# Mutating a nanobody against the Laf1 SWIRM domain

The target was the SWIRM domain of Laf1, a protein from Schizosaccharomyces pombe. Its site was a mostly helical surface with adjoining loops, where hydrophobic side chains lay among histidines and charged residues.

Target sequence: LRSEWKGPPLDLSNDENRHLLHPAELQLAATLRLPCLVYLDNKRRIFAEWHNRRTQGLSFRKTDAQRASRVDVNKASRLWKAFHDEGFFDD

Starting nanobody (VHH) binder: QLQLVESGGGLVQAGGSLRLSCTASGSTFGMGWFRQGPGKEREFVAVINVESGSTYYVDSVKGRFTISRDNAKNTLYLQMNSLKSEDTAVYYCAAEGERPFSYYYWGKGTRVTVSS

Predicted complex (target, then binder):
């Protein structure tokens, strides 16, 4: 049996900061039920942590992204996966 | 690869002003500034969306710092007024590419030292 844990996406059409997100990122933020600023803050935290670890010769794993984030670990994992699947954390 | 080159850092007295510049080698969706103070984590400062001109600032710099961009030159600016010793940091230019979910590209940083 599958879990039916998902709710409807957040309606971000009136978010004051929607124009700061790429349209595809707006869709991801809506799916994760993150206001645009929350999405952006956590994206910035994750990439800053990745950059910092890369300059130290350290690996960057899902748990590193979770620790850098200020959203719950499930949402942090979804953000990490979206960025990772685009190849951004590959060297 | 998108390259970012910062300039404009230096030593300045508290209450003074500096203007940072960052030139991008290619197209960007958004550009912004981060900073890292001594012994601190890198923190967000300000961002601007290239197409819409929408901006967002961390609360500690609102009213003092202004982010702007010259689209023709692919150049980002940060006008920093009323500087405080707490603003002492290496300032990094960061940019998002035009692809969905693109990650930030980072410059090498420019040092700002605010003397009390």
């Amino acid at each position: 049996l599958r879990s039916e844990w998902k709710g409807p996406p957040l309606d971000l059409s009136n978010d004051e900061n929607r124009h700061l997100l790429h349209p595809a990122e707006l869709q991801l933020a809506a799916t994760l039920r993150l206001p645009c600023l929350v999405y952006l803050d956590n994206k910035r935290r994750i990439f800053a942590e990745w950059h910092n670890r890369r300059t130290q010769g350290l690996s960057f794993r899902k748990t590193d992204a979770q620790r850098a984030s200020r959203v719950d670990v499930n949402k942090a994992s979804r953000l990490w996966k979206a960025f990772h699947d685009e190849g951004f954390f590959d060297d | 690869q998108l390259q970012l080159v910062e300039s404009g850092g230096g030593l300045v007295q508290a209450g003074g002003s500096l203007r940072l510049s960052c030139t991008a080698s290619g197209s960007t969706f958004g550009m912004g500034w981060f900073r890292q103070g001594p012994g601190k984590e890198r923190e967000f400062v300000a961002v601007i969306n290239v197409e819409s001109g929408s901006t967002y600032y961390v609360d500690s710099v609102k009213g003092r710092f202004t982010i702007s961009r010259d689209n023709a030159k692919n150049t980002l600016y940060l006008q920093m007024n009323s500087l405080k010793s707490e603003d002492t940091a290496v300032y990094y230019c960061a940019a998002e590419g035009e692809r969905p979910f693109s990650y930030y590209y980072w410059g090498k940083g420019t040092r700002v030292t605010v003397s009390s």

Residues were numbered sequentially along each chain, not by an antibody scheme. All structures and outcomes were computed from models of the binding interface, not measured. Each candidate was made from, and compared with, the best design so far, called the working design.

## The CDR3 loop and neighbouring CDR2

Y104E replaced the binder's Tyr104, which hydrogen-bonded to target Arg44 and lay against both Arg44 and Phe47. The mutation was predicted to impair binding severely. No reliable pose emerged, but a negative charge near the arginine was probably a poor trade for aromatic packing.

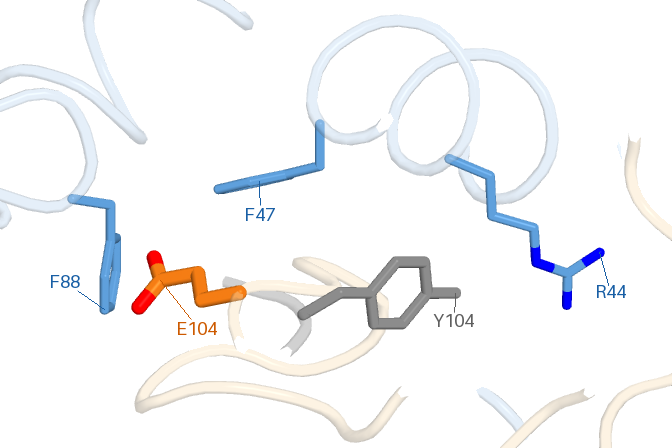
Y104E laid onto the earlier pose, with the old side chain gray, the new one orange, and target Arg44, Phe47 and Phe88 blue. In every panel, a dashed line is a polar contact in that particular model; a bond that most other predictions lack is treated as absent in the text.

In CDR2, S54N altered a serine that only grazed target His19 and Leu20. This candidate came out behind in the prediction. Its placement was uncertain, and such faint original contacts did not explain the loss.

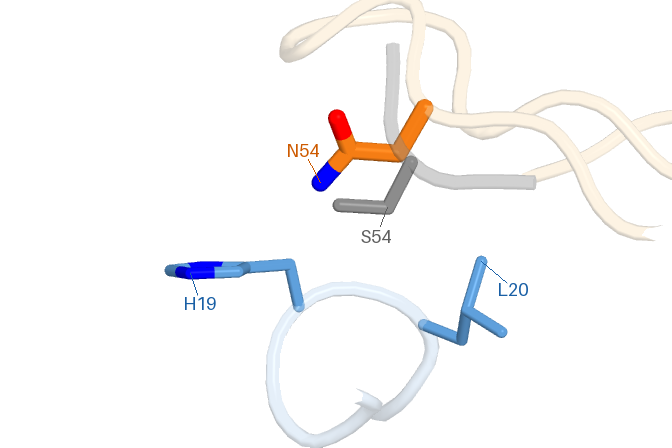
S54N with target His19 and Leu20.

S102T added a methyl group to binder Ser102, which touched target Phe88 and made a backbone hydrogen bond to Lys43. The change was expected to reduce affinity. The model gave no dependable pose; a branched side chain may have crowded this part of the loop.

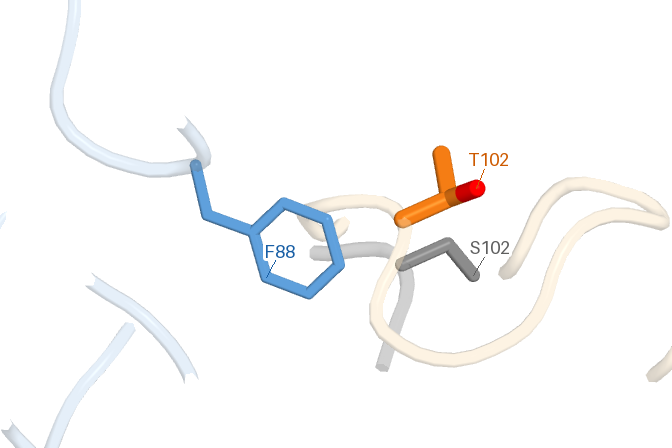
S102T beside target Phe88.

E98Q and S102V changed that serine together with binder Glu98, whose backbone hydrogen-bonded to target His22. The pair came out far behind in the prediction, with no settled pose. Valine branches like threonine and may have shared its problem, although the two mutations were not separated.

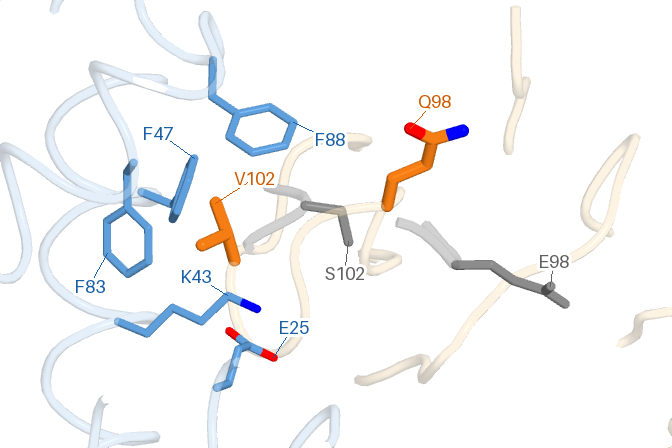
S102V and E98Q laid onto the earlier pose, with target Glu25, Lys43, Phe47, Phe83 and Phe88.

E51K reversed the charge of a binder residue with no steady target contact, while Y103P replaced a tyrosine resting on target Phe47, Trp50 and Phe88. Together they were predicted to improve binding, and both entered the working design. Lys51 found no steady partner either, and Pro103 kept Phe47 and Phe88 but lost Trp50. Binder Arg99 gained a hydrogen bond to the backbone of target Glu86, and binder Phe101 reached Phe88, while some contacts with target His22, Arg44 and His51 disappeared. Proline may have stiffened CDR3 in a useful shape, but neither mutation could be credited alone.

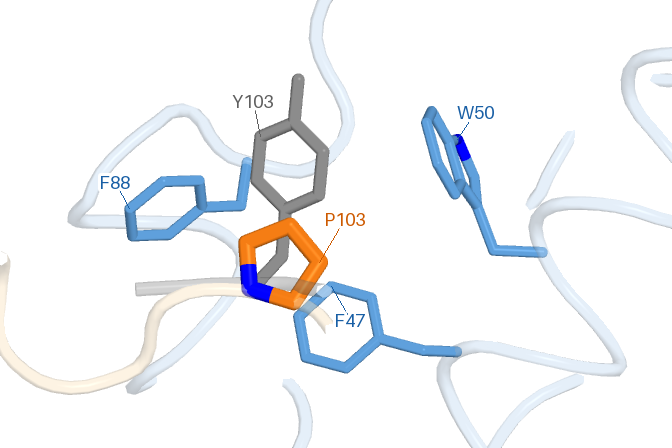
Y103P with target Phe47, Trp50 and Phe88.

## The middle of CDR3

F101L exchanged a ring for a branched aliphatic group. Binder Phe101 sat among target Ala24, Glu25, Leu28, Ala82, Phe83, Glu86 and Phe88, with a backbone hydrogen bond to Glu25. The mutation was expected to reduce affinity sharply. The complex could not be modelled with confidence, suggesting that hydrophobicity without the ring's size and shape was insufficient.

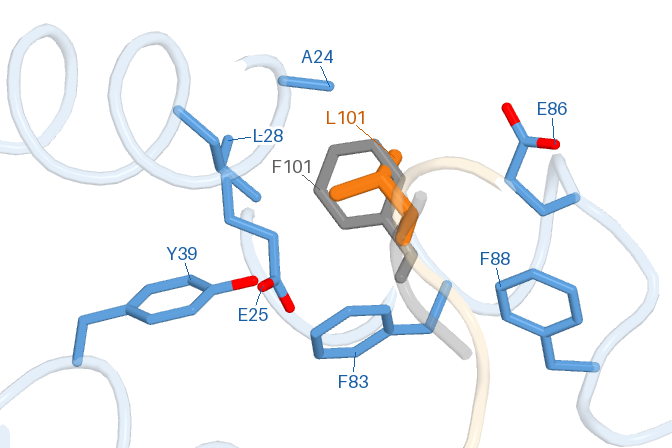
F101L among target residues including Ala24, Leu28, Phe83 and Phe88.

F101P put proline in place of the same pocket-filling ring and was predicted to impair binding. Pro101 touched only target Glu86 and Phe88, and binder Arg99 lost its hold on both. New packing elsewhere against target Arg44, Phe47 and Ala48 apparently could not make up for the vacated pocket.

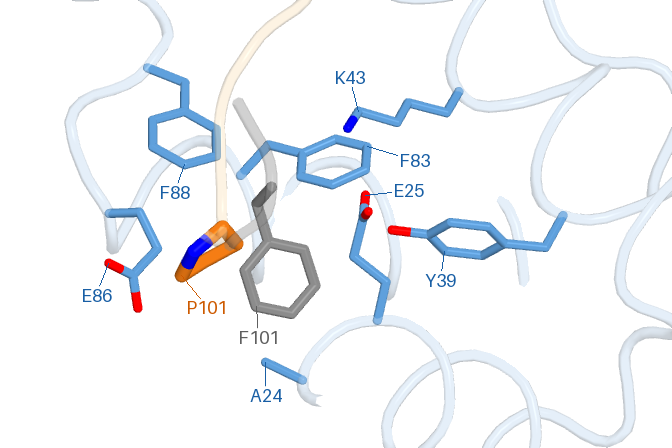
F101P with target residues including Ala24, Phe83, Glu86 and Phe88.

With F101N, a small polar amide took the ring's place. The candidate came out far behind in the prediction and lacked a reliable pose. Asparagine probably neither filled the largely nonpolar pocket nor repaid the cost of shedding its water.

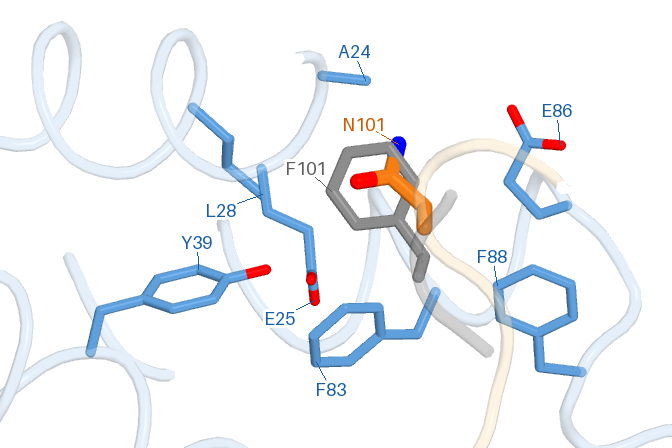
F101N among target residues including Ala24, Glu25, Leu28 and Phe83.

R99S removed a binder arginine that touched target Phe88 and held Glu86 by a salt bridge and a hydrogen bond. Alongside it, P103Y restored tyrosine where proline met target Phe47 and Phe88. The combination was predicted to impair binding greatly, and no clear pose resulted. Because the starting design had docked with Tyr103, losing the arginine was a plausible cause, though not an isolated one.

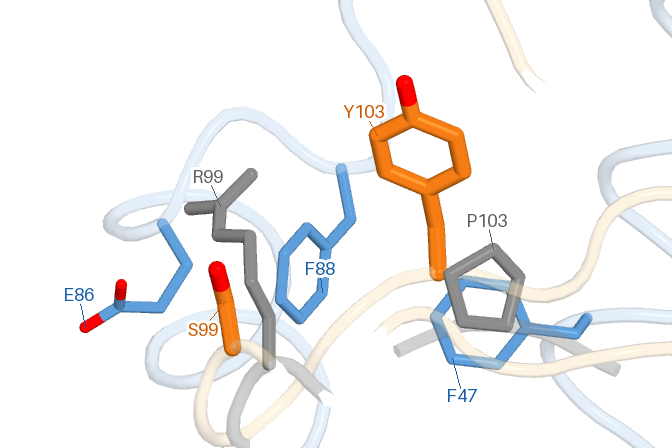
P103Y and R99S with target Phe47, Glu86 and Phe88.

S102D introduced a charge where the binder's serine made its backbone hydrogen bond to target Lys43. The expected effect was reduced affinity. Asp102 kept that bond, but binder Arg99 lost target Glu86 and Phe88, while binder Glu41 gained salt bridges to target Arg45 and Arg70. As with threonine and valine, a side chain larger than serine may have disturbed the loop's seating.

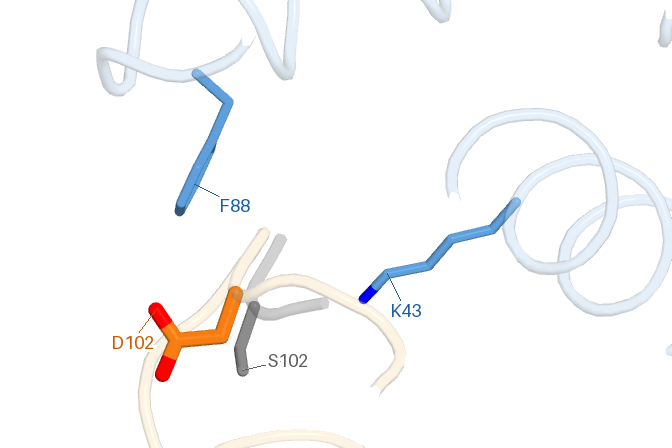
S102D with target Lys43 and Phe88.

## CDR1 and CDR3 around target His22

F29D replaced a CDR1 phenylalanine lying across target Leu20, Leu21 and His22. In the prediction, it came out behind the working design. Asp29 scarcely reached His22, and CDR3 lost some packing against target Ala24, Lys43 and Phe88. A short, charged group was probably ill suited to covering this leucine-rich stretch.

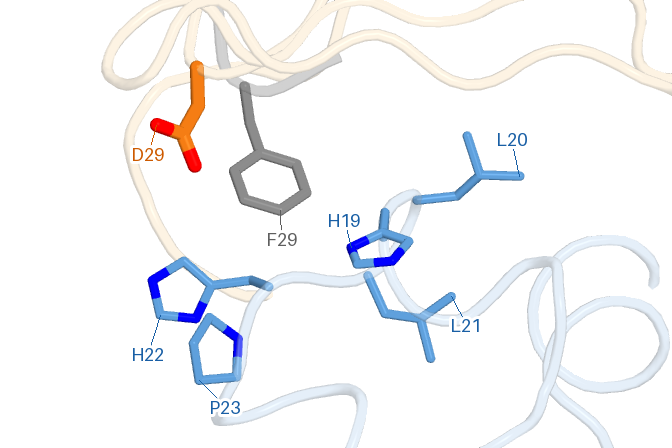
F29D beside target His19 through Pro23.

F101A and S102T trimmed the binder's pocket ring to a methyl group and added a branch to the serine bonded to target Lys43. A large reduction in affinity was expected, and the binder could not be placed reliably. This agreed with earlier losses at both positions, although each mutation's share remained unknown.

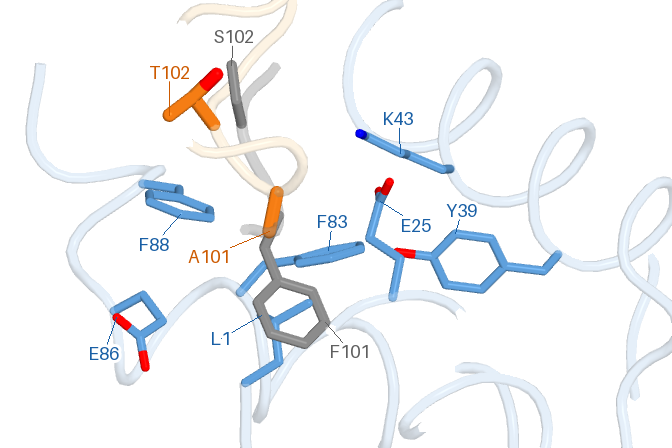
F101A and S102T with target residues including Glu25, Lys43, Phe83 and Phe88.

P100F and P103L replaced two binder prolines, the first touching target His22 and Ala24, the second Phe47 and Phe88. The prediction put this candidate far behind, without a trustworthy pose. Added bulk, a looser backbone, or both could have unseated CDR3.

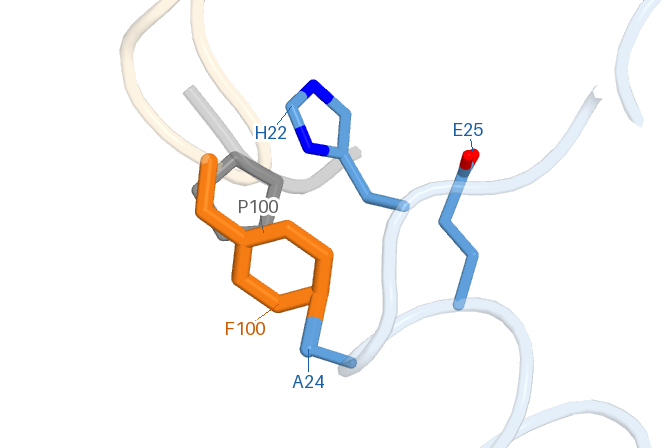
P100F with target His22, Ala24 and Glu25.

F29K substituted lysine for the binder ring covering target Leu20, Leu21 and His22. It was predicted to impair binding. Lys29 hydrogen-bonded to the Leu20 backbone but lost the packing, and binder Phe101 lost its bond to target Glu25. With both charges disfavored here, the missing ring was the likelier explanation.

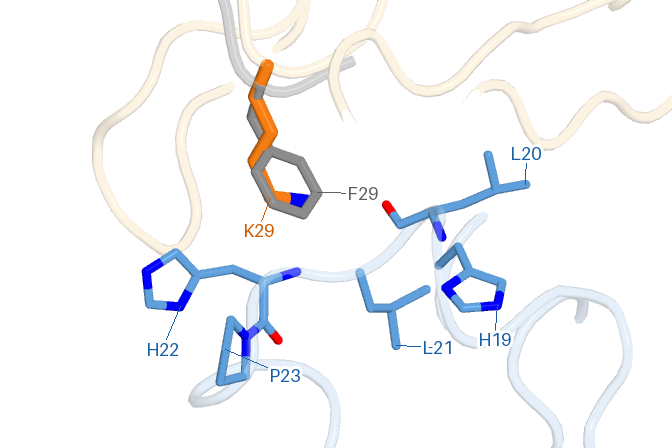
F29K beside target His19 through Pro23.

G30S gave a side chain to the binder's neighbouring glycine, which had no steady target contact. The mutation was expected to enhance affinity and joined the working design. Ser30 made no steady contact either, so contacts did not explain the gain; reduced CDR1 flexibility was one possibility.

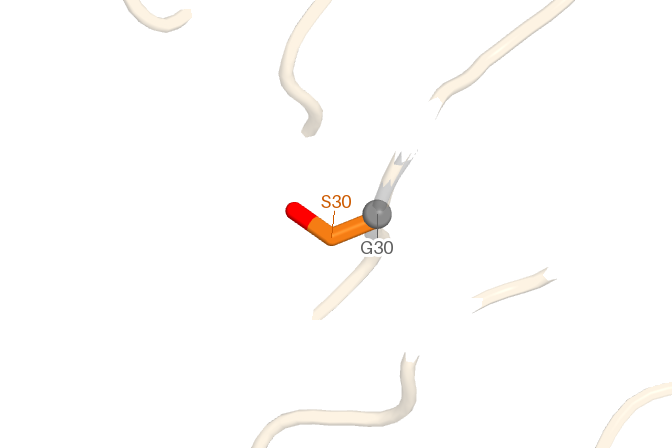
G30S, with no target residue close enough to be drawn.

## The flanks of the interface

R99F exchanged the binder arginine that engaged target Glu86 and Phe88 for an aromatic residue. The candidate came out behind in the prediction. Phe99 still leaned on Phe88 but made neither the salt bridge nor the hydrogen bond to Glu86, and binder Phe101 lost touch with Phe88. This position seemed to need polar bonding as well as packing.

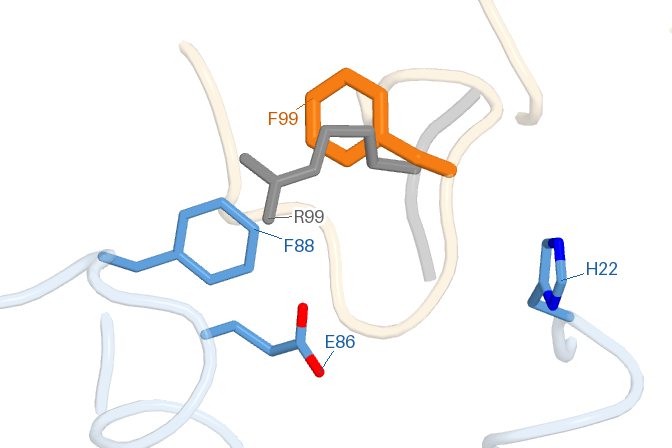
R99F with target His22, Glu86 and Phe88.

E96H changed a glutamate at the base of CDR3 that formed a salt bridge with target Lys43 but also sat near the like charge of target Glu25. It was predicted to improve binding and was carried into the working design. His96 lay against target His22 and hydrogen-bonded to Glu25. The pose shifted: binder Phe29 left target Leu20 and Leu21 for Pro23, while the binder's framework residues Phe34 and Phe44 settled on Leu20, with Phe34 leaving target Arg44. Turning a repulsion into a hydrogen bond probably outweighed the lost salt bridge, and the repacking may also have helped.

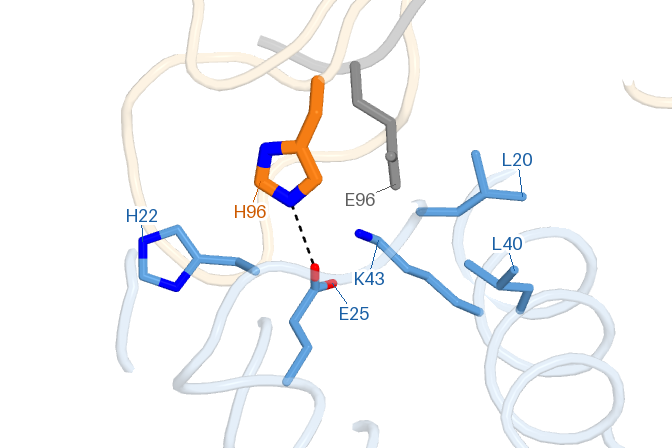
E96H with target Leu20, His22, Glu25, Leu40 and Lys43.

Y56T shortened a binder tyrosine at the edge of CDR2 that now rested on target His19. The change was expected to reduce affinity strongly. Thr56 merely brushed target Glu16 and His19, probably lacking the reach and flat face needed to cover the histidine.

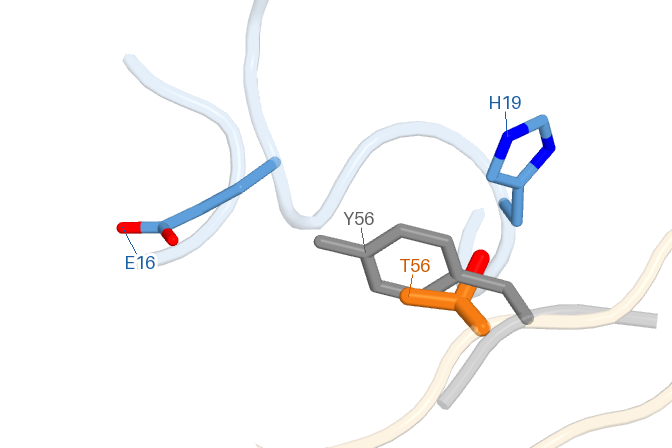
Y56T with target Glu16 and His19.

## The interface as a whole

The best design carried G30S, E51K, E96H and Y103P. It came out far ahead of the starting nanobody in the prediction, with a confidently modelled interface.

Final sequence: QLQLVESGGGLVQAGGSLRLSCTASGSTFSMGWFRQGPGKEREFVAVINVKSGSTYYVDSVKGRFTISRDNAKNTLYLQMNSLKSEDTAVYYCAAHGERPFSPYYWGKGTRVTVSS

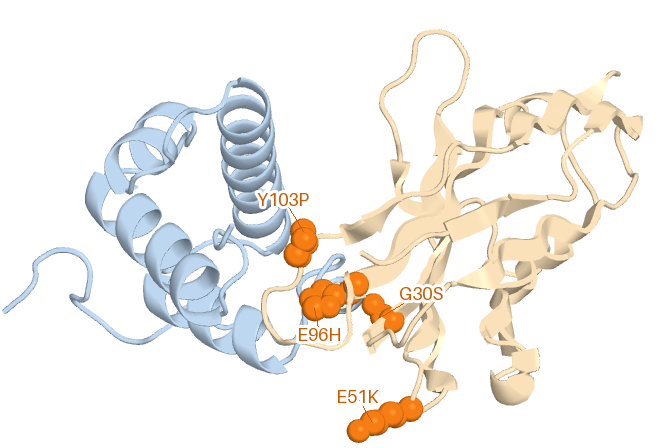
The final complex, with the target pale blue, the binder pale orange, and side chains that differ from the start as orange spheres.

The predictions favored a CDR3 anchored by Phe101 in the pocket formed by target Ala24, Glu25, Leu28, Ala82, Phe83 and Glu86. Around it, they favored compact binder residues: Pro100 against target His22, Ser102 bonded through its backbone to Lys43, and Pro103 against Phe47 and Phe88, although the prolines were only tested in paired mutations. Hydrogen-bond donors suited the flanks, with binder His96 reaching target Glu25 and binder Arg99 the Glu86 backbone.

The target's stretch from His19 to Pro23 was best served by aromatic and hydrophobic cover. Binder Tyr56 met His19, Phe29 met His22 and Pro23, and Phe34, Phe44 and Val47 gathered around Leu20, whose backbone hydrogen-bonded with binder Tyr104. On the binder, the predictions disfavored smaller or polar replacements for Phe101, larger residues at 102, either charge at 29, glutamate at 96 or 104, phenylalanine at 99, and loss of the ring at 56.